# Reading a nanobody interface with a DUF86 protein

The target is a DUF86 domain-containing protein from the Patescibacteria group, and the binder is a 118-residue nanobody. All structures and binding effects described here come from computation, not from experiment.

Target sequence: MKKDVFVFFEHILDSIEKVEQYLAGKKKDEFVSSDILQDALVRRLEIIGEATRNIPESARIRYPNVPWQDISDMRNKLIHEYFIVDLDVVWNVIETDLPVLKRQILEILRAERTT

Starting nanobody: QVQLVESGGGLVQAGGSLRLSCVVSGSDFDYLYLGWYRQAPGKQRELVAAIAGLFATIYVDSVKGRFTISKDNAKKTVYLQMNSLKPEDTADYFCNLKRTRWSEEDVWGQGTQVTVSS

Modelled complex:
């Protein structure tokens, strides 16, 4: 795999890890009441989507179980009409989708480094 | 009102396949939890598979590798592809939708019967 493709996978992983760091020890109520935390988490999710859009089709074909399109389109799911952030969607993505994605990215990085 | 209609059940031989469908009407299909449950006679209803987020999926261990949950947002439909069916899979299968995984409010369908003969 080309060196520049690794950068996008590493950006995804870094952003997931920052989400985990920002939320360490926090509950949904704390997230809902903190504009700063909301902005930071939404920004990290946007970075994940953008990095995913830069991953070439040849890499996507090697890992078809990763939901590439859903990840790339994630921003469109986070924001309601009038550019209002959907906090329930953001929280649900963080709690249910990101752990799955993290495992997949780690497996990809491991597999590509050994070949 | 939100309504769920399951279909695709029936009688099938062990080793066979079925595809269940759950068509949602009366809503914008903005649910983050889309689940299939089953209940055999005299048993408690149990989770089979769910889409619990934008893309995260959950499967009970007994169906992993054999069943696949999916959805089609344009058709407002949730699917359960069931391969390599076993007599133990015989049950009523129900579709369940929640706005989020943690929501107390949910919507259930009436169910579709799957019978797997040996």
């Amino acid at each position: 795999m080309k060196k520049d493709v690794f950068v996008f996978f590493e950006h995804i992983l870094d952003s997931i890890e920052k989400v985990e760091q920002y939320l360490a020890g926090k509950k949904k109520d704390e997230f809902v009441s903190s504009d700063i935390l909301q902005d930071a988490l939404v920004r990290r999710l946007e970075i994940i989507g953008e990095a995913t859009r830069n991953i070439p089709e040849s890499a996507r074909i090697r890992y078809p179980n990763v939901p590439w399109q859903d990840i790339s389109d994630m921003r469109n799911k986070l924001i309601h009409e009038y550019f209002i952030v959907d906090l329930d969607v953001v929280w649900n993505v963080i709690e249910t989708d990101l752990p799955v994605l993290k495992r997949q990215i780690l497996e990809i990085l491991r597999a590509e480094r050994t070949t | 009102q939100v309504q769920l209609v399951e279909s695709g059940g029936g009688l099938v031989q062990a080793g066979g396949s079925l595809r269940l469908s759950c068509v949602v009407s009366g809503s914008d299909f903005d649910y983050l939890y889309l689940g299939w449950y089953r209940q055999a006679p005299g048993k408690q209803r149990e989770l089979v598979a769910a889409i619990a987020g934008l893309f995260a999926t959950i499967y009970v261990d007994s169906v992993k590798g054999r069943f696949t949950i999916s959805k089609d947002n344009a058709k407002k439909t949730v699917y359960l592809q069931m391969n390599s069916l076993k007599p133990e899979d015989t049950a009523d299968y129900f579709c369940n939708l929640k706005r989020t995984r943690w929501s107390e409010e949910d919507v259930w369908g009436q169910g579709t019967q799957v019978t797997v003969s040996s």

Residues are numbered sequentially along each chain, not by an antibody scheme.

The starting design sits on a mostly helical surface. In CDR2, L54 and F55 lie against largely hydrophobic target side chains, while the backbone of residues 52 and 54 to 56 hydrogen-bonds to target N92, T96 and D97. In CDR3, R99 pairs with target D86 and D88, and W102 rests on target W91, N92 and E95. CDR1 contributes L32. This design is the first lead.

## 1. A52I/L54R

A52 hydrogen-bonds through its backbone to target N92 and T96, and L54 packs against target M74, K77, V93 and D97. With both substituted, the modelled interface deteriorates sharply. No reliable pose emerges, so contacts cannot explain the loss, though a charge may be awkward in leucine's partly hydrophobic site.

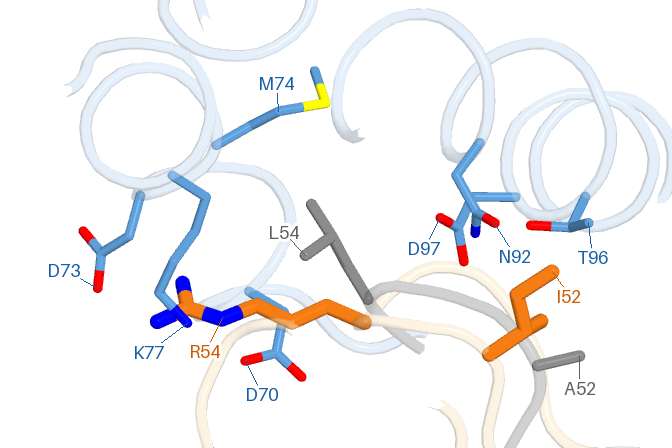
A52I/L54R overlaid on the earlier pose near target M74, T96 and D97, with old side chains gray, new ones orange and target residues blue. Throughout, dashed lines are the polar contacts of just the one model drawn; the text follows the consensus of the predictions, so the two can differ.

## 2. F55M/A56V/R99G

F55 contacts target P67, I71, D97 and L101, A56 lies on target T96 and D97, and R99 forms salt bridges. The variant is expected to be a much weaker binder. Its placement is uncertain, and losing the ring, losing the charge or crowding position 56 could each contribute.

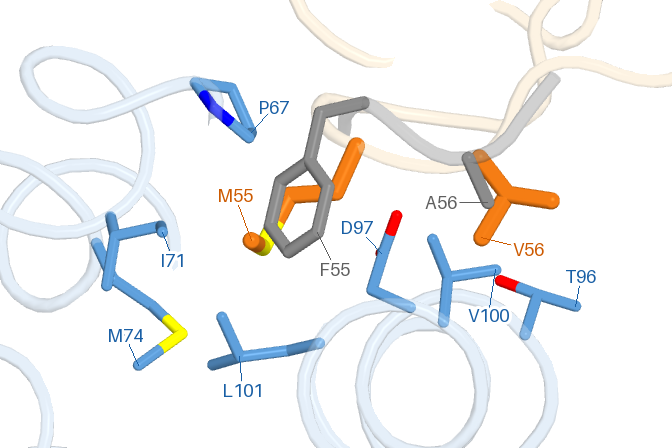
F55M/A56V overlaid on the earlier pose, with target P67, I71 and T96.

## 3. F55Y/R99V

F55 gains a hydroxyl in its hydrophobic site, and valine replaces the arginine paired with target D86 and D88. Again the modelled interface deteriorates greatly, with no dependable pose. Valine cannot form salt bridges, and the hydroxyl may lack a partner.

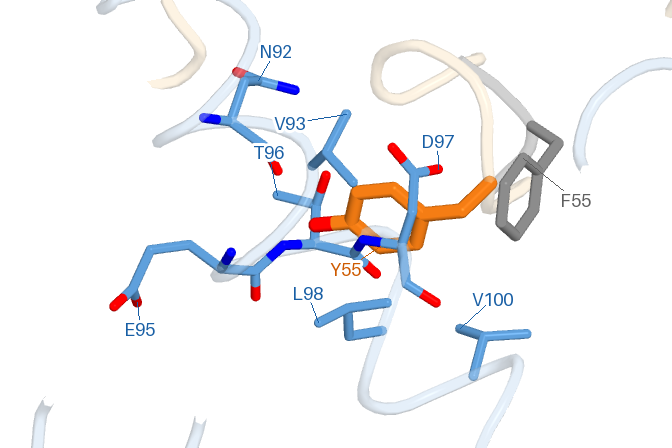
F55Y overlaid on the earlier pose, with target T96, D97 and V100.

## 4. A56Y/R101Y/W102L

A56 sits against target T96 and D97, R101 grazes target N92 and T96, and W102 covers target W91, N92 and E95. A far weaker binder is predicted. The pose is unresolved; tyrosine may be too bulky at 56, or leucine too small at 102.

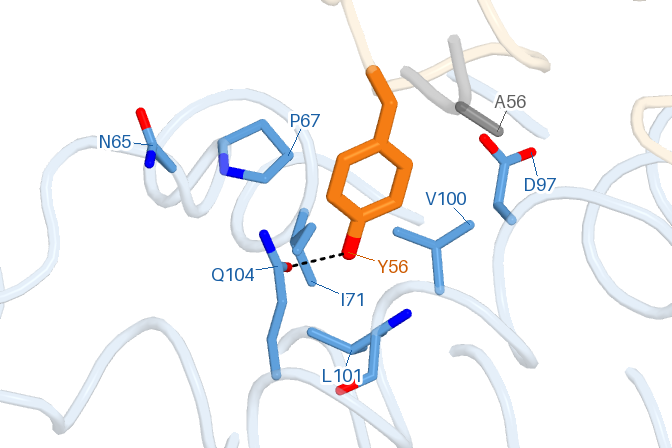
A56Y with target P67, D97 and V100.

## 5. L32F/R99T

L32 touches target V89 and N92, while R99 reaches target D86 and D88. The modelled interface deteriorates severely and has no settled geometry. Removal of R99 recurs from variants 2 and 3, suggesting that its charge matters.

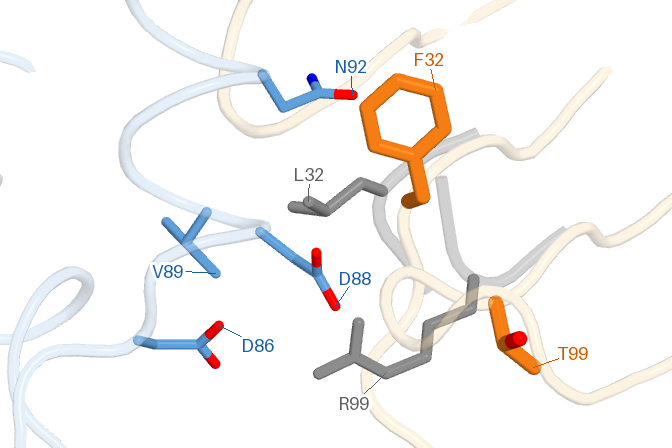
L32F/R99T overlaid on the earlier pose, with target D86, D88 and V89.

## 6. A52I/D106S

A52 engages target N92 and T96 through its backbone, and D106 has no persistent contact. The modelled interface improves, making this the current lead.

I52 keeps the bond to target N92 and now packs on T96 instead of hydrogen-bonding to it. The branched side chain plausibly fills space beside the threonine. S106 makes no lasting contact, but removing an acid could also help against this acidic surface.

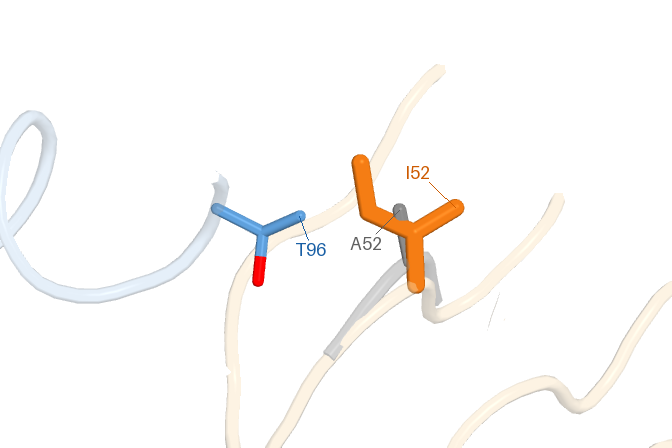
A52I beside target T96.

## 7. D30Y/L32F/F55I

D30 has no stable partner, L32 touches target V89 and N92, and F55 lies on target P67, I71, D97, V100 and L101. Predicted binding is essentially unchanged, so the lead stays.

Y30 bonds to the backbone of target K77 and packs on H80, D86 and V89. F32 meets target K77 and V89, and I55 preserves phenylalanine's contacts, so a ring is not essential there. Gains may be offset elsewhere: binder L54 and A56 stop packing on target D97, and binder K71 approaches the like-charged target K77.

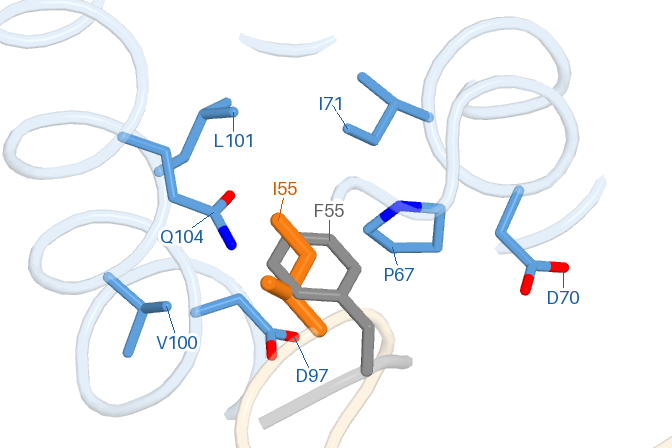
F55I among target P67, I71, V100 and L101.

## 8. L54R/I58E

L54 packs on target M74, K77, V93 and D97, whereas I58 makes no sustained contact. This variant is expected to be a weaker binder.

R54 retains target V93 and the backbone bond to D97, but loses the other packing without gaining a salt bridge. That uncompensated loss is a likely cause. E58 finds no steady partner.

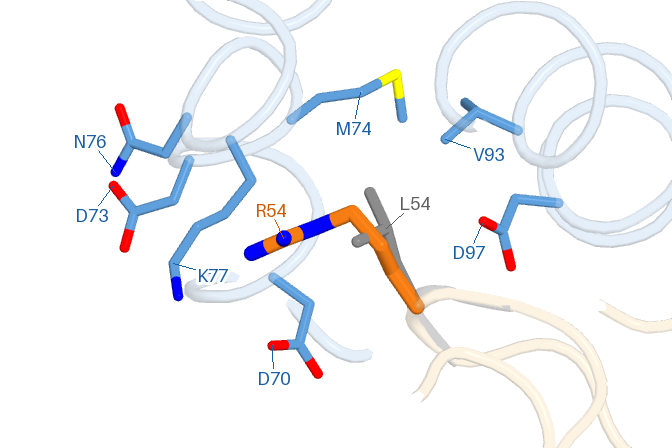
L54R with target M74, K77, V93 and D97.

## 9. L54N/R101H/W102H

In the current lead, L54 covers target M74 and V93, R101 bonds through its backbone to target N92, and W102 touches target E95. The modelled interface deteriorates drastically. With no trustworthy pose, reduced hydrophobic surface at 54 and 102 is only a possible explanation.

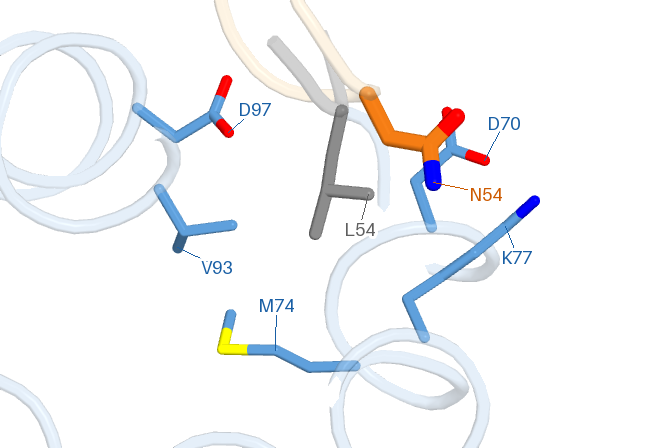
L54N overlaid on the earlier pose, with target M74 and V93.

## 10. I52L/L54D/F55N

I52 packs on target T96, while L54 and F55 cover the patch around target M74 and I71. Much weaker binding is expected, and no convincing pose forms. Polar side chains probably suit this patch poorly, and D54 would bring an acid near target D97.

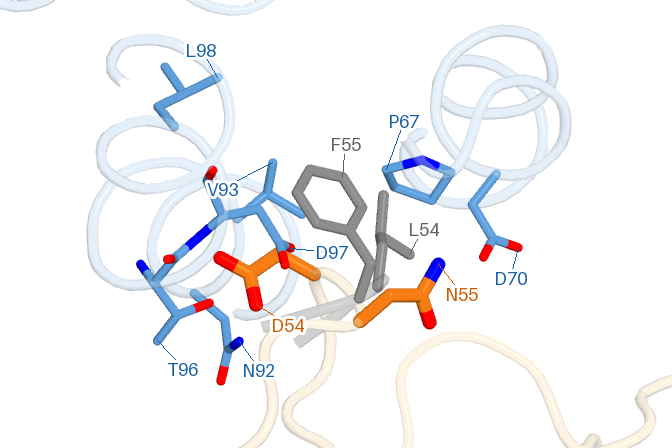
L54D/F55N overlaid on the earlier pose, with target P67, V93 and D97.

## 11. L54R/T100S

L54 rests on target M74 and V93, and T100 on target D88. The modelled interface deteriorates markedly, leaving the pose undetermined. The loss exceeds that in variant 8, hinting that threonine's methyl group matters, although the variants also differ at 58.

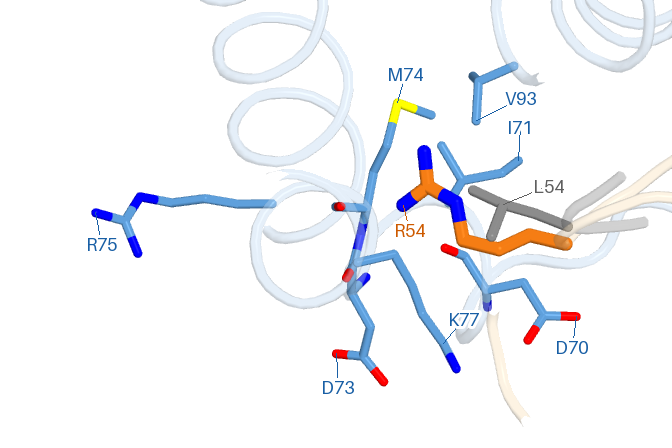
L54R overlaid on the earlier pose, with target D70, M74 and K77.

## 12. D30S/I52A/T100S

D30 lacks a regular contact, I52 packs on target T96, and T100 on target D88. The result is expected to be a far weaker binder.

A52 keeps its backbone bond to target N92 but loses T96, S100 shifts from target D88 to N92, and S30 stays unengaged. Trimming side chains at 52 and 100 probably loosens the fit.

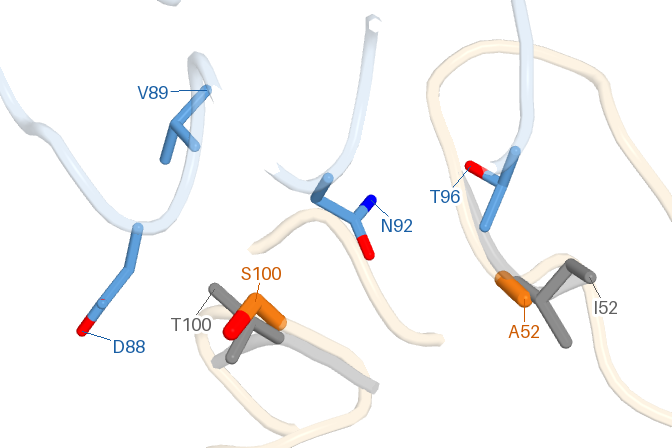
I52A/T100S with target D88, N92 and T96.

## 13. L34K/L54R

L34 has no consistent contact, and L54 packs on target M74, K77, V93 and D97. The modelled interface improves, and the variant becomes the current lead.

This time R54 forms a salt bridge with target D70 and bonds to its backbone. CDR1 also shifts: binder Y31 bonds to the backbone of target M74 and packs on L78 and V89, while binder L32 lets go. Arginine seems useful when it reaches D70, which it does not in variant 8. K34 makes no steady contact, so any role it has is presumably indirect.

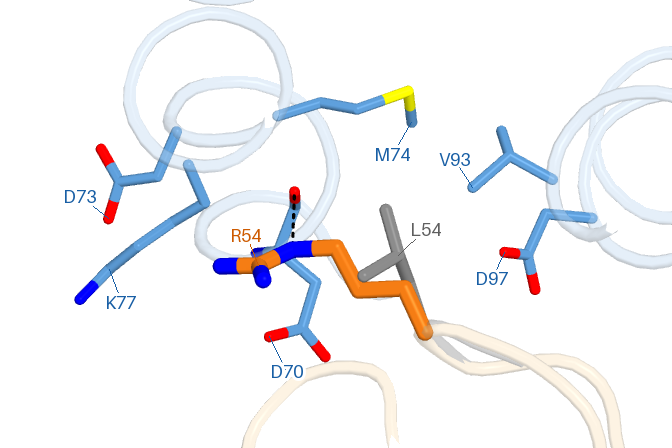
L54R with target D70, M74 and D97.

## 14. Y31S/R99K

Y31 bonds to target M74 and packs on L78, V89 and V93, while R99 pairs with target D86. The modelled interface deteriorates substantially.

S31 only brushes target K77 and V89, and binder R101 loses a salt bridge with target E95. Since K99 pairs with both target D86 and D88, the missing tyrosine is the likelier cause.

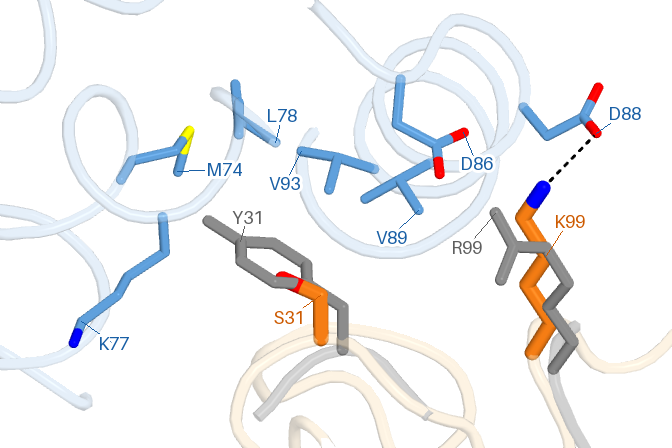
Y31S/R99K with target L78, D86, D88 and V89.

## 15. D30E/R54K

D30 now forms a salt bridge with target K77, as R54 does with target D70. Both substitutions conserve charge, and the variant is expected to be a weaker binder.

E30 hardly reaches target K77. K54 bonds to the backbone of target D70 and D73 but forms no salt bridge, and binder R101 loses its pairing with target E95. These ion pairs apparently depend on side-chain length and shape.

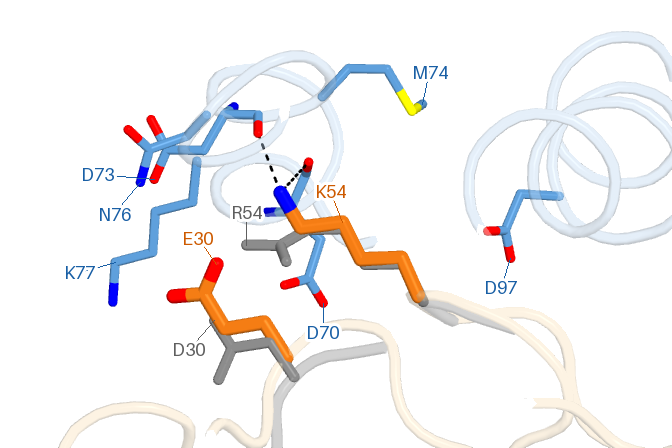
D30E/R54K with target D70, D73 and K77.

## 16. Y31D/F55L

Y31 lies on target L78, V89 and V93, and F55 spans the patch from target P67 to L101. The modelled interface deteriorates heavily, with no credible pose. Because variant 7 tolerates an aliphatic residue at 55, suspicion falls more on placing aspartate against hydrophobic residues.

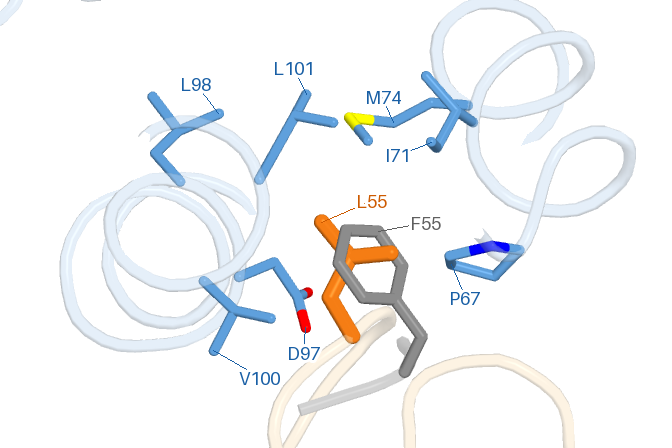
F55L overlaid on the earlier pose, with target I71, M74 and L101.

## 17. I52L/R54S

I52 contacts target N92 and T96, and R54 pairs with target D70. A weaker binder is predicted.

L52 keeps the same contacts. S54 hydrogen-bonds to target D70 but cannot replace the salt bridge, which probably explains part of the loss. The link between binder R101 and target E95 also disappears.

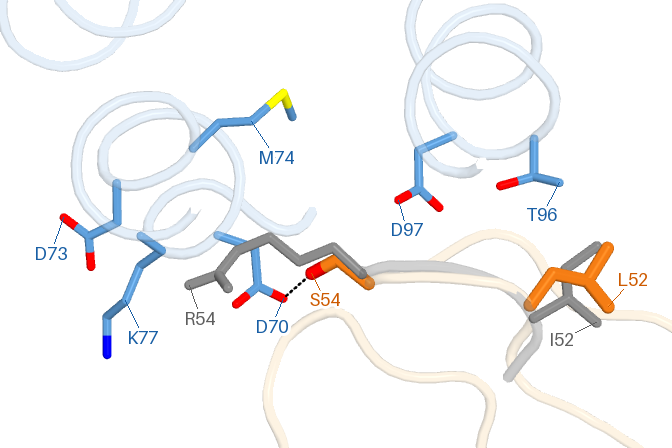
I52L/R54S with target D70, T96 and D97.

## 18. Y31F/F55Y/R99T

Y31 bonds to the backbone of target M74, F55 occupies the patch around target I71, and R99 pairs with target D86. The modelled interface deteriorates steeply, and no pose can be trusted. F55Y again accompanies loss of R99, so their effects remain entangled with each other and with Y31F.

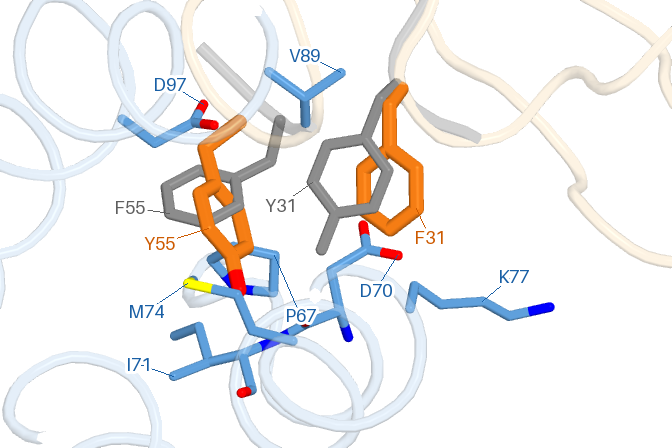
Y31F/F55Y overlaid on the earlier pose, with target I71, M74 and V89.

## 19. R54L/F55W/I58E

R54 pairs with target D70, F55 contacts target P67, I71, M74, D97, V100 and L101, and I58 has no steady partner. The modelled interface improves, giving a new lead.

L54 gives up target D70 and returns to M74 and V93. W55 keeps phenylalanine's contacts, extends to target D70 and adds a hydrogen bond to the backbone of D97. Binder Y31 loses target M74, L78 and V93, and E58 remains unengaged. The broad indole, with its NH donor, plausibly outweighs these losses, though no variant isolates it.

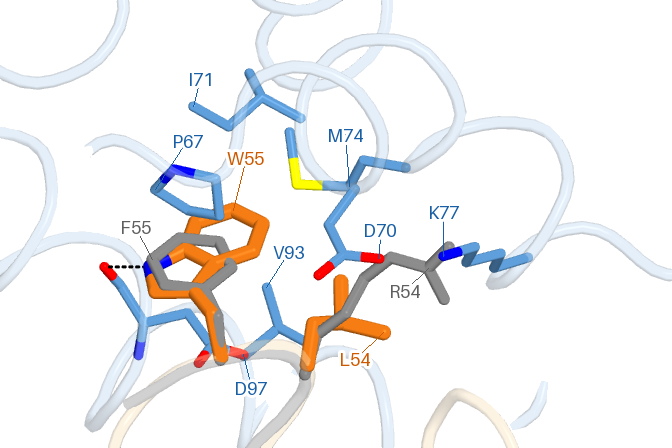
R54L/F55W with target D70, I71, M74 and D97.

## What the target asks of a binder

Variant 19 is the best design overall and is expected to be a much stronger binder than the start. It carries L34K, A52I, F55W, I58E and D106S, with leucine restored at 54.

Final nanobody: QVQLVESGGGLVQAGGSLRLSCVVSGSDFDYLYKGWYRQAPGKQRELVAAIIGLWATEYVDSVKGRFTISKDNAKKTVYLQMNSLKPEDTADYFCNLKRTRWSEESVWGQGTQVTVSS

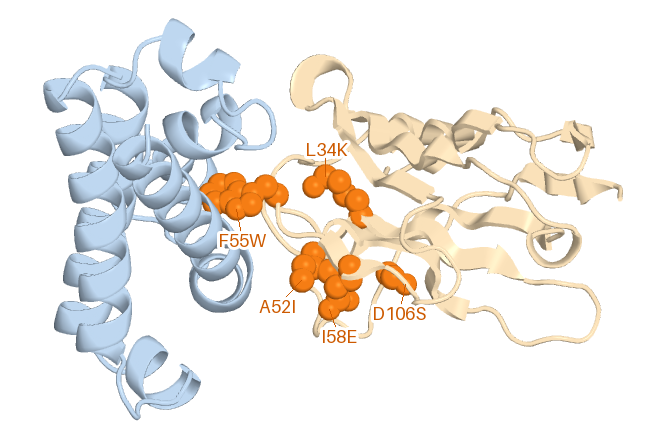
The final complex, with the target pale blue, the binder pale orange and side chains that differ from the start as orange spheres.

The predictions favor a hydrophobic CDR2 whose backbone bonds to target N92 and D97. That means isoleucine at 52 against target T96, leucine at 54 against target M74 and V93, tryptophan at 55 across target P67, I71, V100 and L101, and alanine kept at 56. Arginine at 54 is an alternative when it can reach target D70.

Around this core, they favor complementary charges: binder D30 with target K77, binder R99 with target D86, and binder R101 with target E95. Binder Y31, T100 and W102 supply packing around target D88, V89 and W91.

The modelled results argue against small polar residues at 31, 54 and 55, an uncharged residue at 99, and trimming 52, 100 or 102. Every variant combines substitutions, so these preferences remain inferences from patterns.